Client: The target is the RNA polymerase sigma factor YlaC from Planctomycetota, possibly just one domain: MFIQFASEQVDRQSAPSPDPTQSLISSEERQHLQREIAALPPREQEVLVLRLQQGLSYKQIAEVMDLSVSHVGVLIHQAVTRLKQCVVDT

My starting minibinder is: SPPLLSEARRRRLLRALERHGRQFVEDYKALAAERGETDTAEVEREVARLLRRARRARTLRSFRRRVDEFRRFPHSQIPFYEAADLFFALVLRN

Folding the sequences together gives this model.
Amino acid sequence: MFIQFASEQVDRQSAPSPDPTQSLISSEERQHLQREIAALPPREQEVLVLRLQQGLSYKQIAEVMDLSVSHVGVLIHQAVTRLKQCVVDT
Amino acid sequence: SPPLLSEARRRRLLRALERHGRQFVEDYKALAAERGETDTAEVEREVARLLRRARRARTLRSFRRRVDEFRRFPHSQIPFYEAADLFFALVLRN
């Protein structure tokens, strides 16, 4: 997840530093977002992990997931739409 | 007067926006190529223009305004580029 698997990030100096989003949202907001991401359908979760945590492009995600670039865009749109509803509710 | 951004915070916000801008251009090109479209120069120029304007931002409010302009970018043929919206909504939430 973008705000993530914190235990995995602390393991290594070479692990990606948190992106600016971690520094700009509260830990409470981060935990809420993480719970909502975990409730997404599996492909939506995977696309978000690849996009937000690993910073992959649509083309790279398409290669990893064996999908078209257009399909990756649809999955990201579906995932973000669901998460926006959760952010609005809080 | 609006509070100024610290230089460290300003640089972090700009790096994040520049990364997302590059990623948007890359994704736009991949989608355009999938459709057989080859002319992406206008999208690239507009992203570059928006980034130049963001580099001039000195307050969080003005930076958010530049980011909002980026989100409303009219040249997107991608149905609502959602990764950028999620990032910007979460990063700049009130």

What does the site look like?

Consultant: The binder's first helix runs past target Leu24, Arg51, Tyr58 and Val69. Binder Asp27 forms a salt bridge with target Arg51, and binder Glu34 hydrogen-bonds to the backbone of target Val69 and Ser70. A binder loop reaches target His77, and the fourth helix meets target Leu83 and Lys84. All structures and outcomes here are computed, not measured.

Client: Would alanine 16 to leucine, glutamate 82 to glutamine and leucine 86 to alanine together disrupt binding?

Consultant: Yes, severely, the prediction says. Originally, binder Ala16 grazes target Pro20, Glu82 hydrogen-bonds to target His77, and Leu86 rests against target Leu83. The variant has no reliable pose, so I cannot single out a cause.

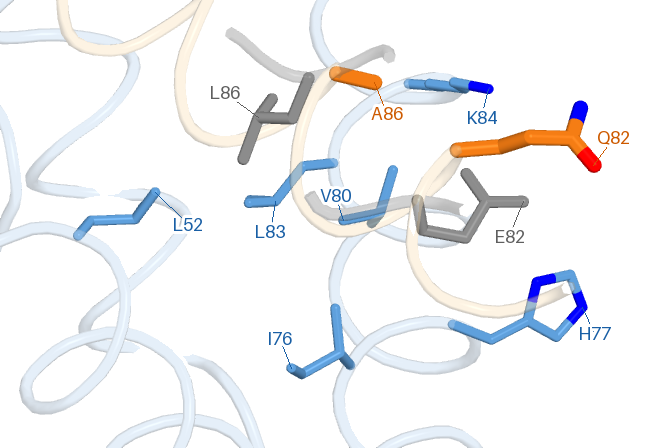
Glutamate 82 to glutamine and leucine 86 to alanine, overlaid on the earlier pose near target His77 and Leu83, with old side chains gray, new ones orange and target residues blue. Only one of the repeated predictions is pictured each time, with dashes for its possible hydrogen bonds; the text counts only contacts that most of the models share.

Client: Suppose we change glutamine 23 to tyrosine. Is the binder poorer?

Consultant: Yes, it is predicted to be poorer. Binder Gln23 lies against target Arg51, and with tyrosine no dependable pose emerges. A rigid ring may fit badly there.

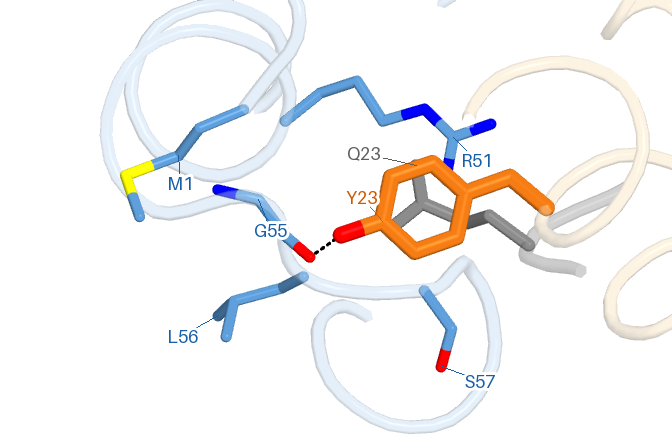
Glutamine 23 to tyrosine, near target Arg51, Gly55 and Ser57.

Client: I'm worried arginine 12 to asparagine might wreck binding. Should I be?

Consultant: No, predicted binding barely moves. Binder Arg12 only brushes target Pro20 and Ser23, while asparagine settles against target Leu24. The positive charge seems dispensable. The starting design remains the current lead.

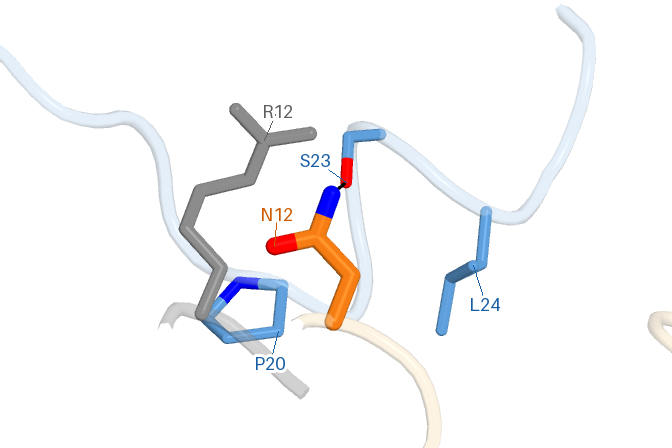
Arginine 12 to asparagine, near target Pro20, Ser23 and Leu24.

Client: Pick the word for glutamate 82 to arginine: stronger or weaker?

Consultant: Weaker, by prediction. Binder Glu82 fits against target Ile76, His77 and Val80, whereas the arginine variant cannot be placed with confidence. A longer, positive side chain may be unwelcome so near target Lys84.

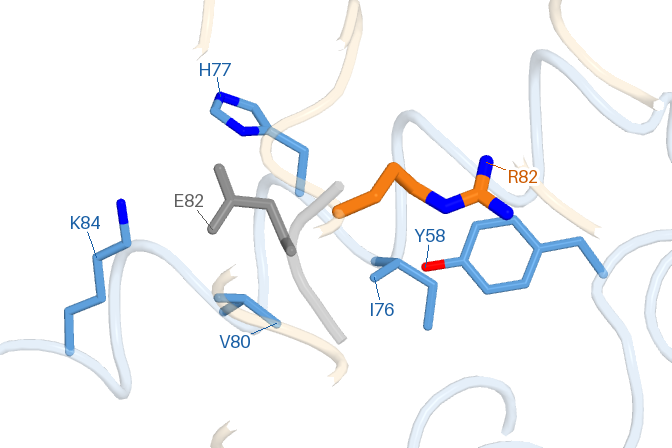
Glutamate 82 to arginine, near target His77, Val80 and Lys84.

Client: Describe how the arginine 19 to tyrosine variant binds compared with the current lead.

Consultant: It is predicted to bind far more tightly, and becomes the current lead. Binder Arg19 scarcely reaches target Asp19, but tyrosine lies across target Pro18, Asp19 and Pro20. Aromatic rings pair well with prolines, which probably explains the gain. Nearby, binder His20 gains a hydrogen bond to target Asp19, and binder Ala16 meets target Thr21.

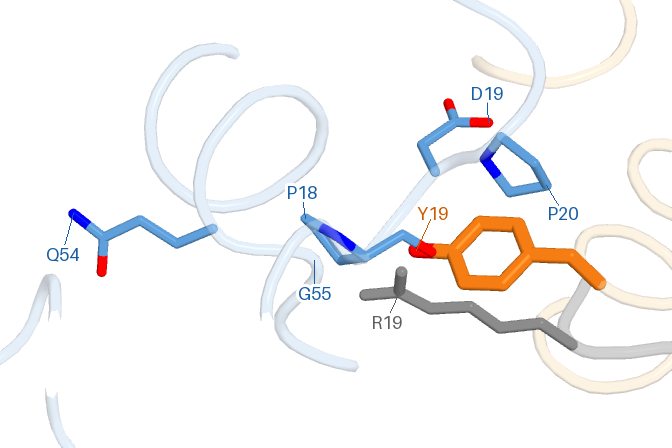
Arginine 19 to tyrosine, near target Pro18, Asp19 and Pro20.

Client: Does the glutamate 42 to alanine variant lose affinity?

Consultant: No, computed affinity is preserved. Neither side chain, on the binder's second helix, makes lasting contact with the target. The current lead stays.

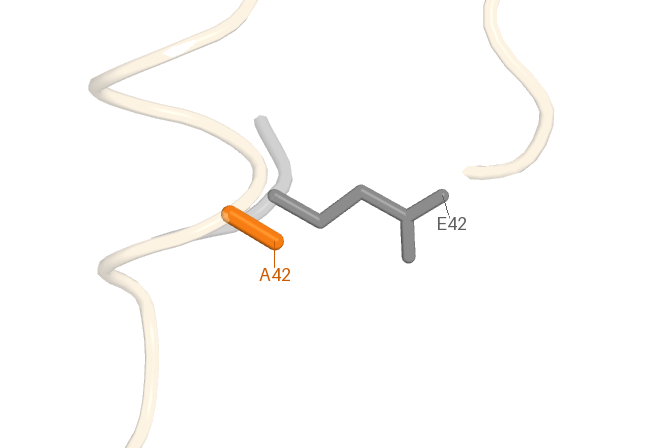
Glutamate 42 to alanine, with no target residue close enough to draw.

Client: Would alanine 16 to methionine, glutamate 34 to aspartate and arginine 71 to lysine disrupt binding?

Consultant: Yes, predicted binding falls sharply. Binder Met16 trades target Pro20 for Leu24, and Lys71 makes no stable contact. Binder Asp34 still hydrogen-bonds to target Ser70 but loses the backbone bonds to Val69 and Ser70. Its shorter reach is a plausible cause, though not an isolated one.

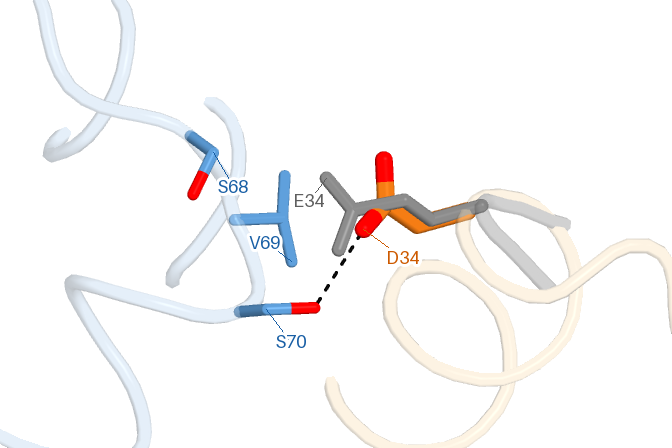
Glutamate 34 to aspartate, near target Ser68, Val69 and Ser70.

Client: Suppose we combine glutamine 23 to methionine, phenylalanine 80 to glutamine and leucine 86 to phenylalanine. A poorer binder?

Consultant: No, about as good in the model, so the current lead stays. Binder Met23 still touches target Arg51 but gives up a hydrogen bond to the target Gly55 backbone. Binder Gln80 meets target Tyr58, and Phe86 spreads beyond target Leu83 and Lys84 to Leu33, Val80, Val87 and Val88. Gains and losses may cancel.

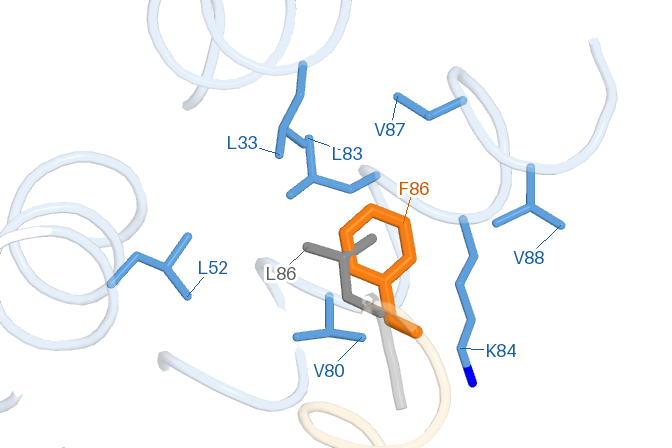
Leucine 86 to phenylalanine, near target Leu33, Val80, Leu83 and Val87.

Client: Should I worry that arginine 71 to leucine wrecks binding?

Consultant: No, it seems to leave modelled binding alone. Binder Arg71, on the third helix, sits near the like charge of target Lys84. Leucine removes that pairing without adding a contact, so any repulsion is probably minor. It is not carried forward.

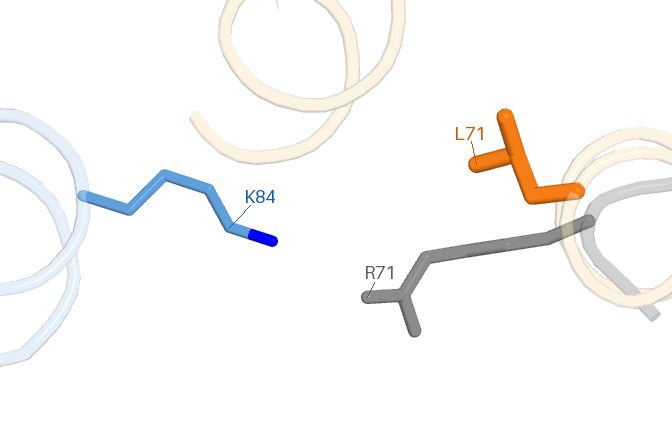
Arginine 71 to leucine, near target Lys84.

Client: Stronger or weaker with tyrosine 19 to histidine, aspartate 27 to phenylalanine and proline 79 to glutamate?

Consultant: Much weaker, as predicted, with no trustworthy pose. Binder Tyr19 loses its larger ring, and Pro79, which touches target His77, is replaced. Phenylalanine also cannot reproduce binder Asp27's salt bridge to target Arg51 or its hydrogen bond to the target Tyr58 backbone. Any of these could contribute.

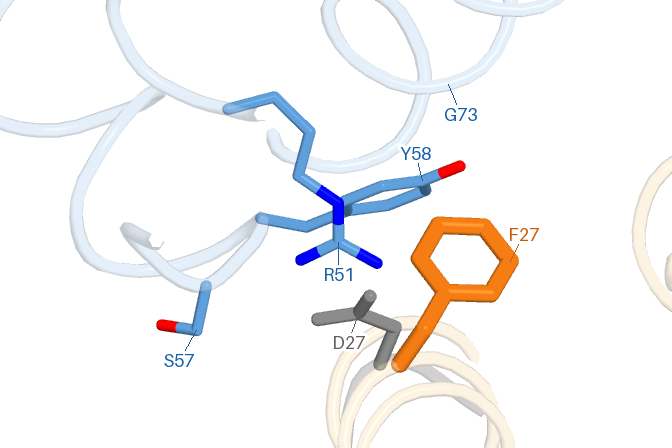
Aspartate 27 to phenylalanine, overlaid on the earlier pose near target Arg51 and Tyr58.

Client: How does a variant with alanine 16 to leucine, aspartate 27 to phenylalanine and glutamate 34 to serine compare?

Consultant: It is expected to bind far more weakly, and its pose is uncertain. Both of the binder's acids that bond to target backbone are gone, while leucine may crowd target Pro20 and Thr21, where binder Ala16 fits. The effects cannot be separated.

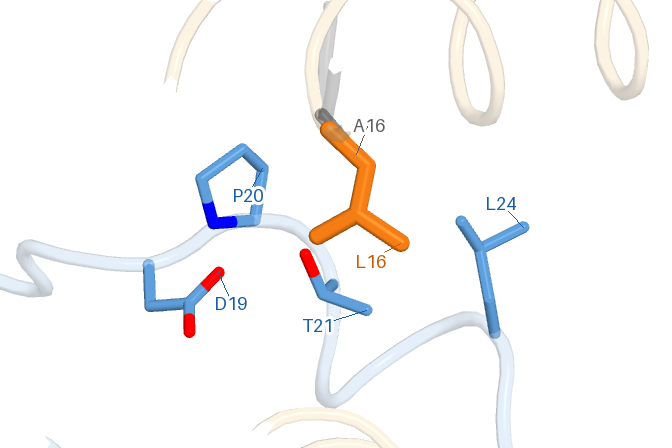
Alanine 16 to leucine, overlaid on the earlier pose near target Pro20 and Thr21.

Client: Does phenylalanine 80 to tyrosine cost affinity?

Consultant: No, predicted affinity holds. Binder Phe80 only skims target Arg51 and Tyr58, and tyrosine finds no lasting partner, so the ring apparently contributes little. The current lead is unchanged.

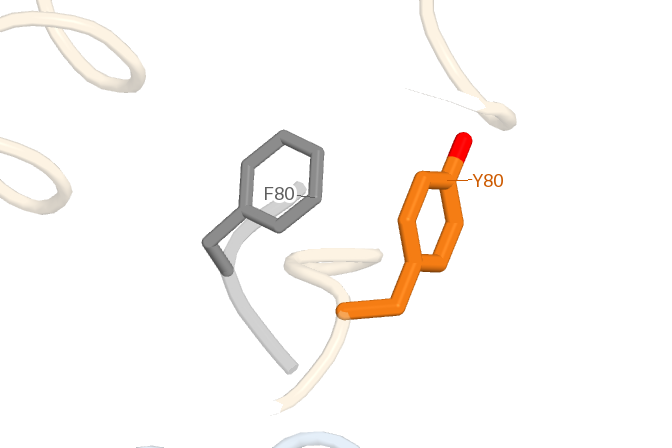
Phenylalanine 80 to tyrosine, with the old binder overlaid on the new pose and no target residue close enough to draw.

Client: Would arginine 12 to aspartate, alanine 30 to leucine and glutamate 82 to aspartate disrupt binding?

Consultant: Yes, badly, in the prediction. Binder Asp12 nearly lets go of target Leu24, and Leu30 meets target Lys59 instead of Val69. Binder Asp82 hydrogen-bonds to target His77 but no longer touches Val80. Binder Gln23 and Glu26 also lose contacts, suggesting the first helix sits less snugly.

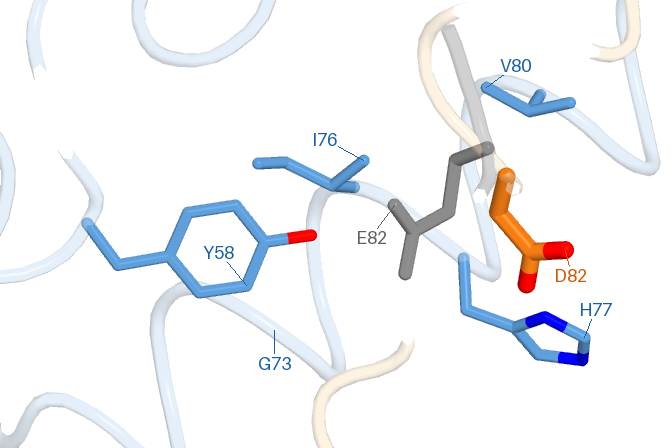
Glutamate 82 to aspartate, near target Ile76, His77 and Val80.

Client: Suppose proline 74 to alanine, phenylalanine 80 to glutamine and glutamate 82 to glutamine are present. Is the binder poorer?

Consultant: No, it is predicted to be better, and all three enter the current lead. Binder position 74 stays off the target, while Gln80 moves onto target His77. Binder Gln82 keeps its packing and hydrogen-bonds to target His77 and Thr81, perhaps helped by an amide's ability to both donate and accept. Binder Tyr81 gains a hydrogen bond to target Arg51 and, with binder Ala83, meets target Tyr58. The credit belongs to the group, especially as both glutamines appear in earlier combinations that bring no gain.

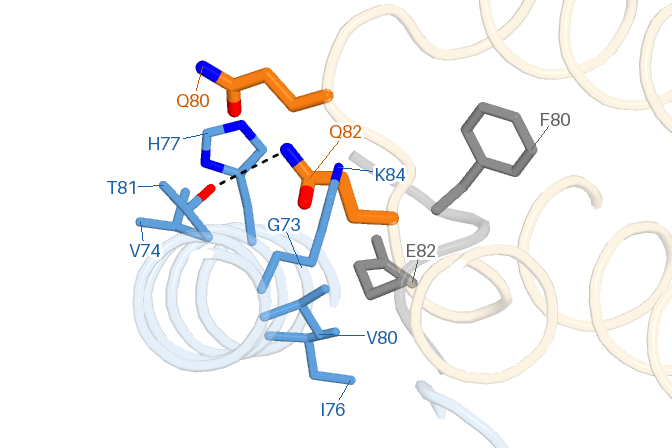
Glutamate 82 to glutamine and phenylalanine 80 to glutamine, near target His77, Val80 and Thr81.

Client: I'm worried about tyrosine 81 to phenylalanine, alanine 83 to lysine and leucine 86 to methionine. Should I be?

Consultant: Yes, binding is predicted to worsen greatly. Lacking the hydroxyl, binder Phe81 loses the hydrogen bond to target Arg51 and nearly leaves target Tyr58. Binder Lys83 forms a salt bridge with target Asp19 but puts positive charge beside target Arg51. Binder Met86 adds contacts with target Leu33 and Leu52, yet these seem not to compensate.

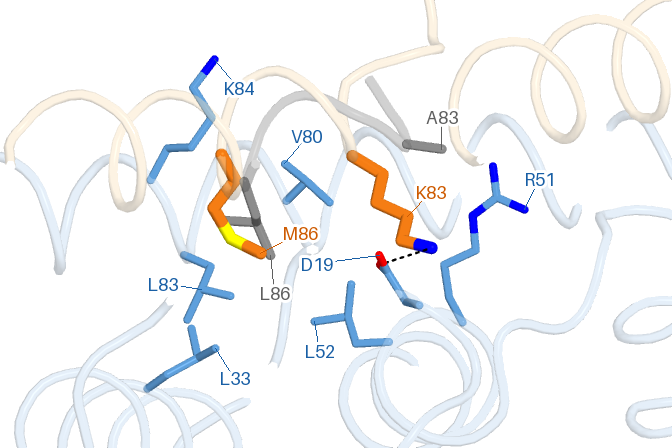
Leucine 86 to methionine and alanine 83 to lysine, near target Asp19, Arg51, Leu52 and Leu83.

Client: Glutamine 80 to arginine: stronger or weaker?

Consultant: Neither; the predictions are about equal, and binder Gln80 stays. Both side chains lean on target His77. The arginine variant adds a backbone hydrogen bond there, without evident benefit.

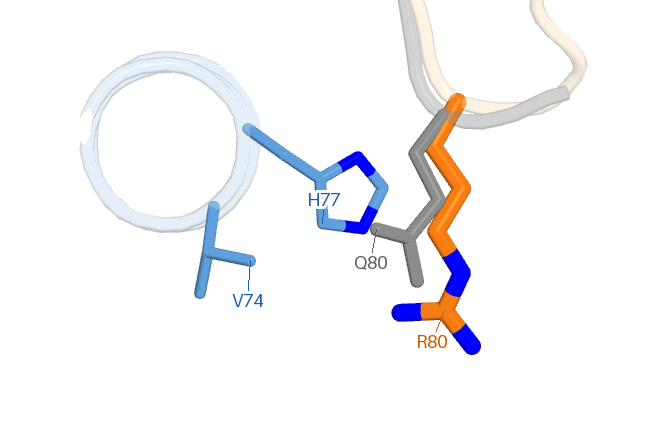
Glutamine 80 to arginine, near target Val74 and His77.

Client: Describe binding with tyrosine 19 to tryptophan, glutamate 34 to asparagine and glutamine 82 to leucine.

Consultant: It is predicted to be far weaker than the current lead's. Binder Trp19 keeps the proline contacts and adds a hydrogen bond to target Ser17. However, binder Asn34 detaches from target Val69 and Ser70, and Leu82 retains packing without the hydrogen bonds to target His77 and Thr81. Those polar losses are likelier causes than the larger ring.

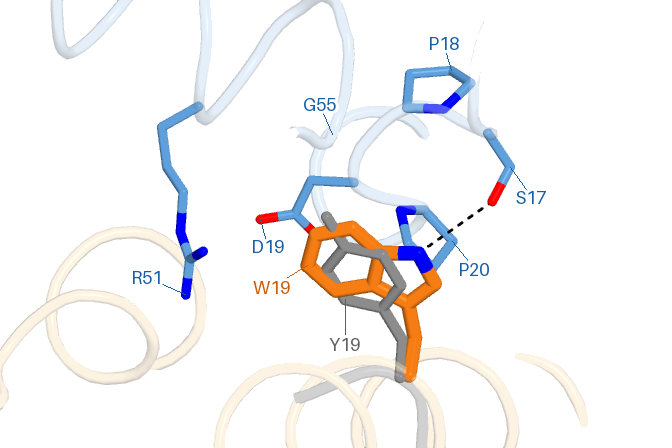
Tyrosine 19 to tryptophan, near target Ser17, Pro18, Asp19 and Pro20.

Client: Which design is best overall?

Consultant: The one carrying arginine 19 to tyrosine, proline 74 to alanine, phenylalanine 80 to glutamine and glutamate 82 to glutamine. It is predicted to bind far better than the start, with a confidently modelled interface: SPPLLSEARRRRLLRALEYHGRQFVEDYKALAAERGETDTAEVEREVARLLRRARRARTLRSFRRRVDEFRRFAHSQIPQYQAADLFFALVLRN

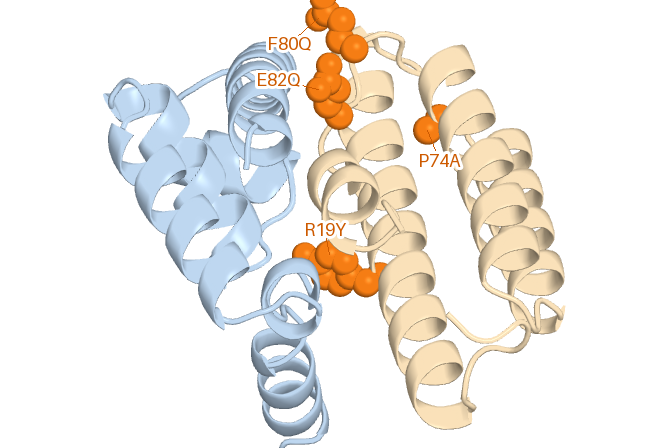
The final complex, with the target pale blue, the binder pale orange and side chains that differ from the start as orange spheres.

Client: What does this target want from a binder?

Consultant: Most clearly, the predictions favor tyrosine at binder position 19, against the target's proline-rich stretch. They also favor keeping binder Asp27 for target Arg51 and Tyr58, and Glu34 for the target Val69 and Ser70 backbone. In the binder loop, they favor Tyr81 bonding to target Arg51 and Gln82 bonding to target His77 and Thr81, followed by a hydrophobic residue at 86 against target Leu83. Small alanines at binder 16, 30 and 83 look safest. Apart from Tyr19, these preferences rest on contacts and combined substitutions.

Binder positions 42, 71 and 80 appear tolerant, as does 12 for asparagine. The predictions argue against tyrosine at binder 23, arginine at 82 and, less certainly, giving up the interface's hydrogen bonds for extra hydrophobic contact.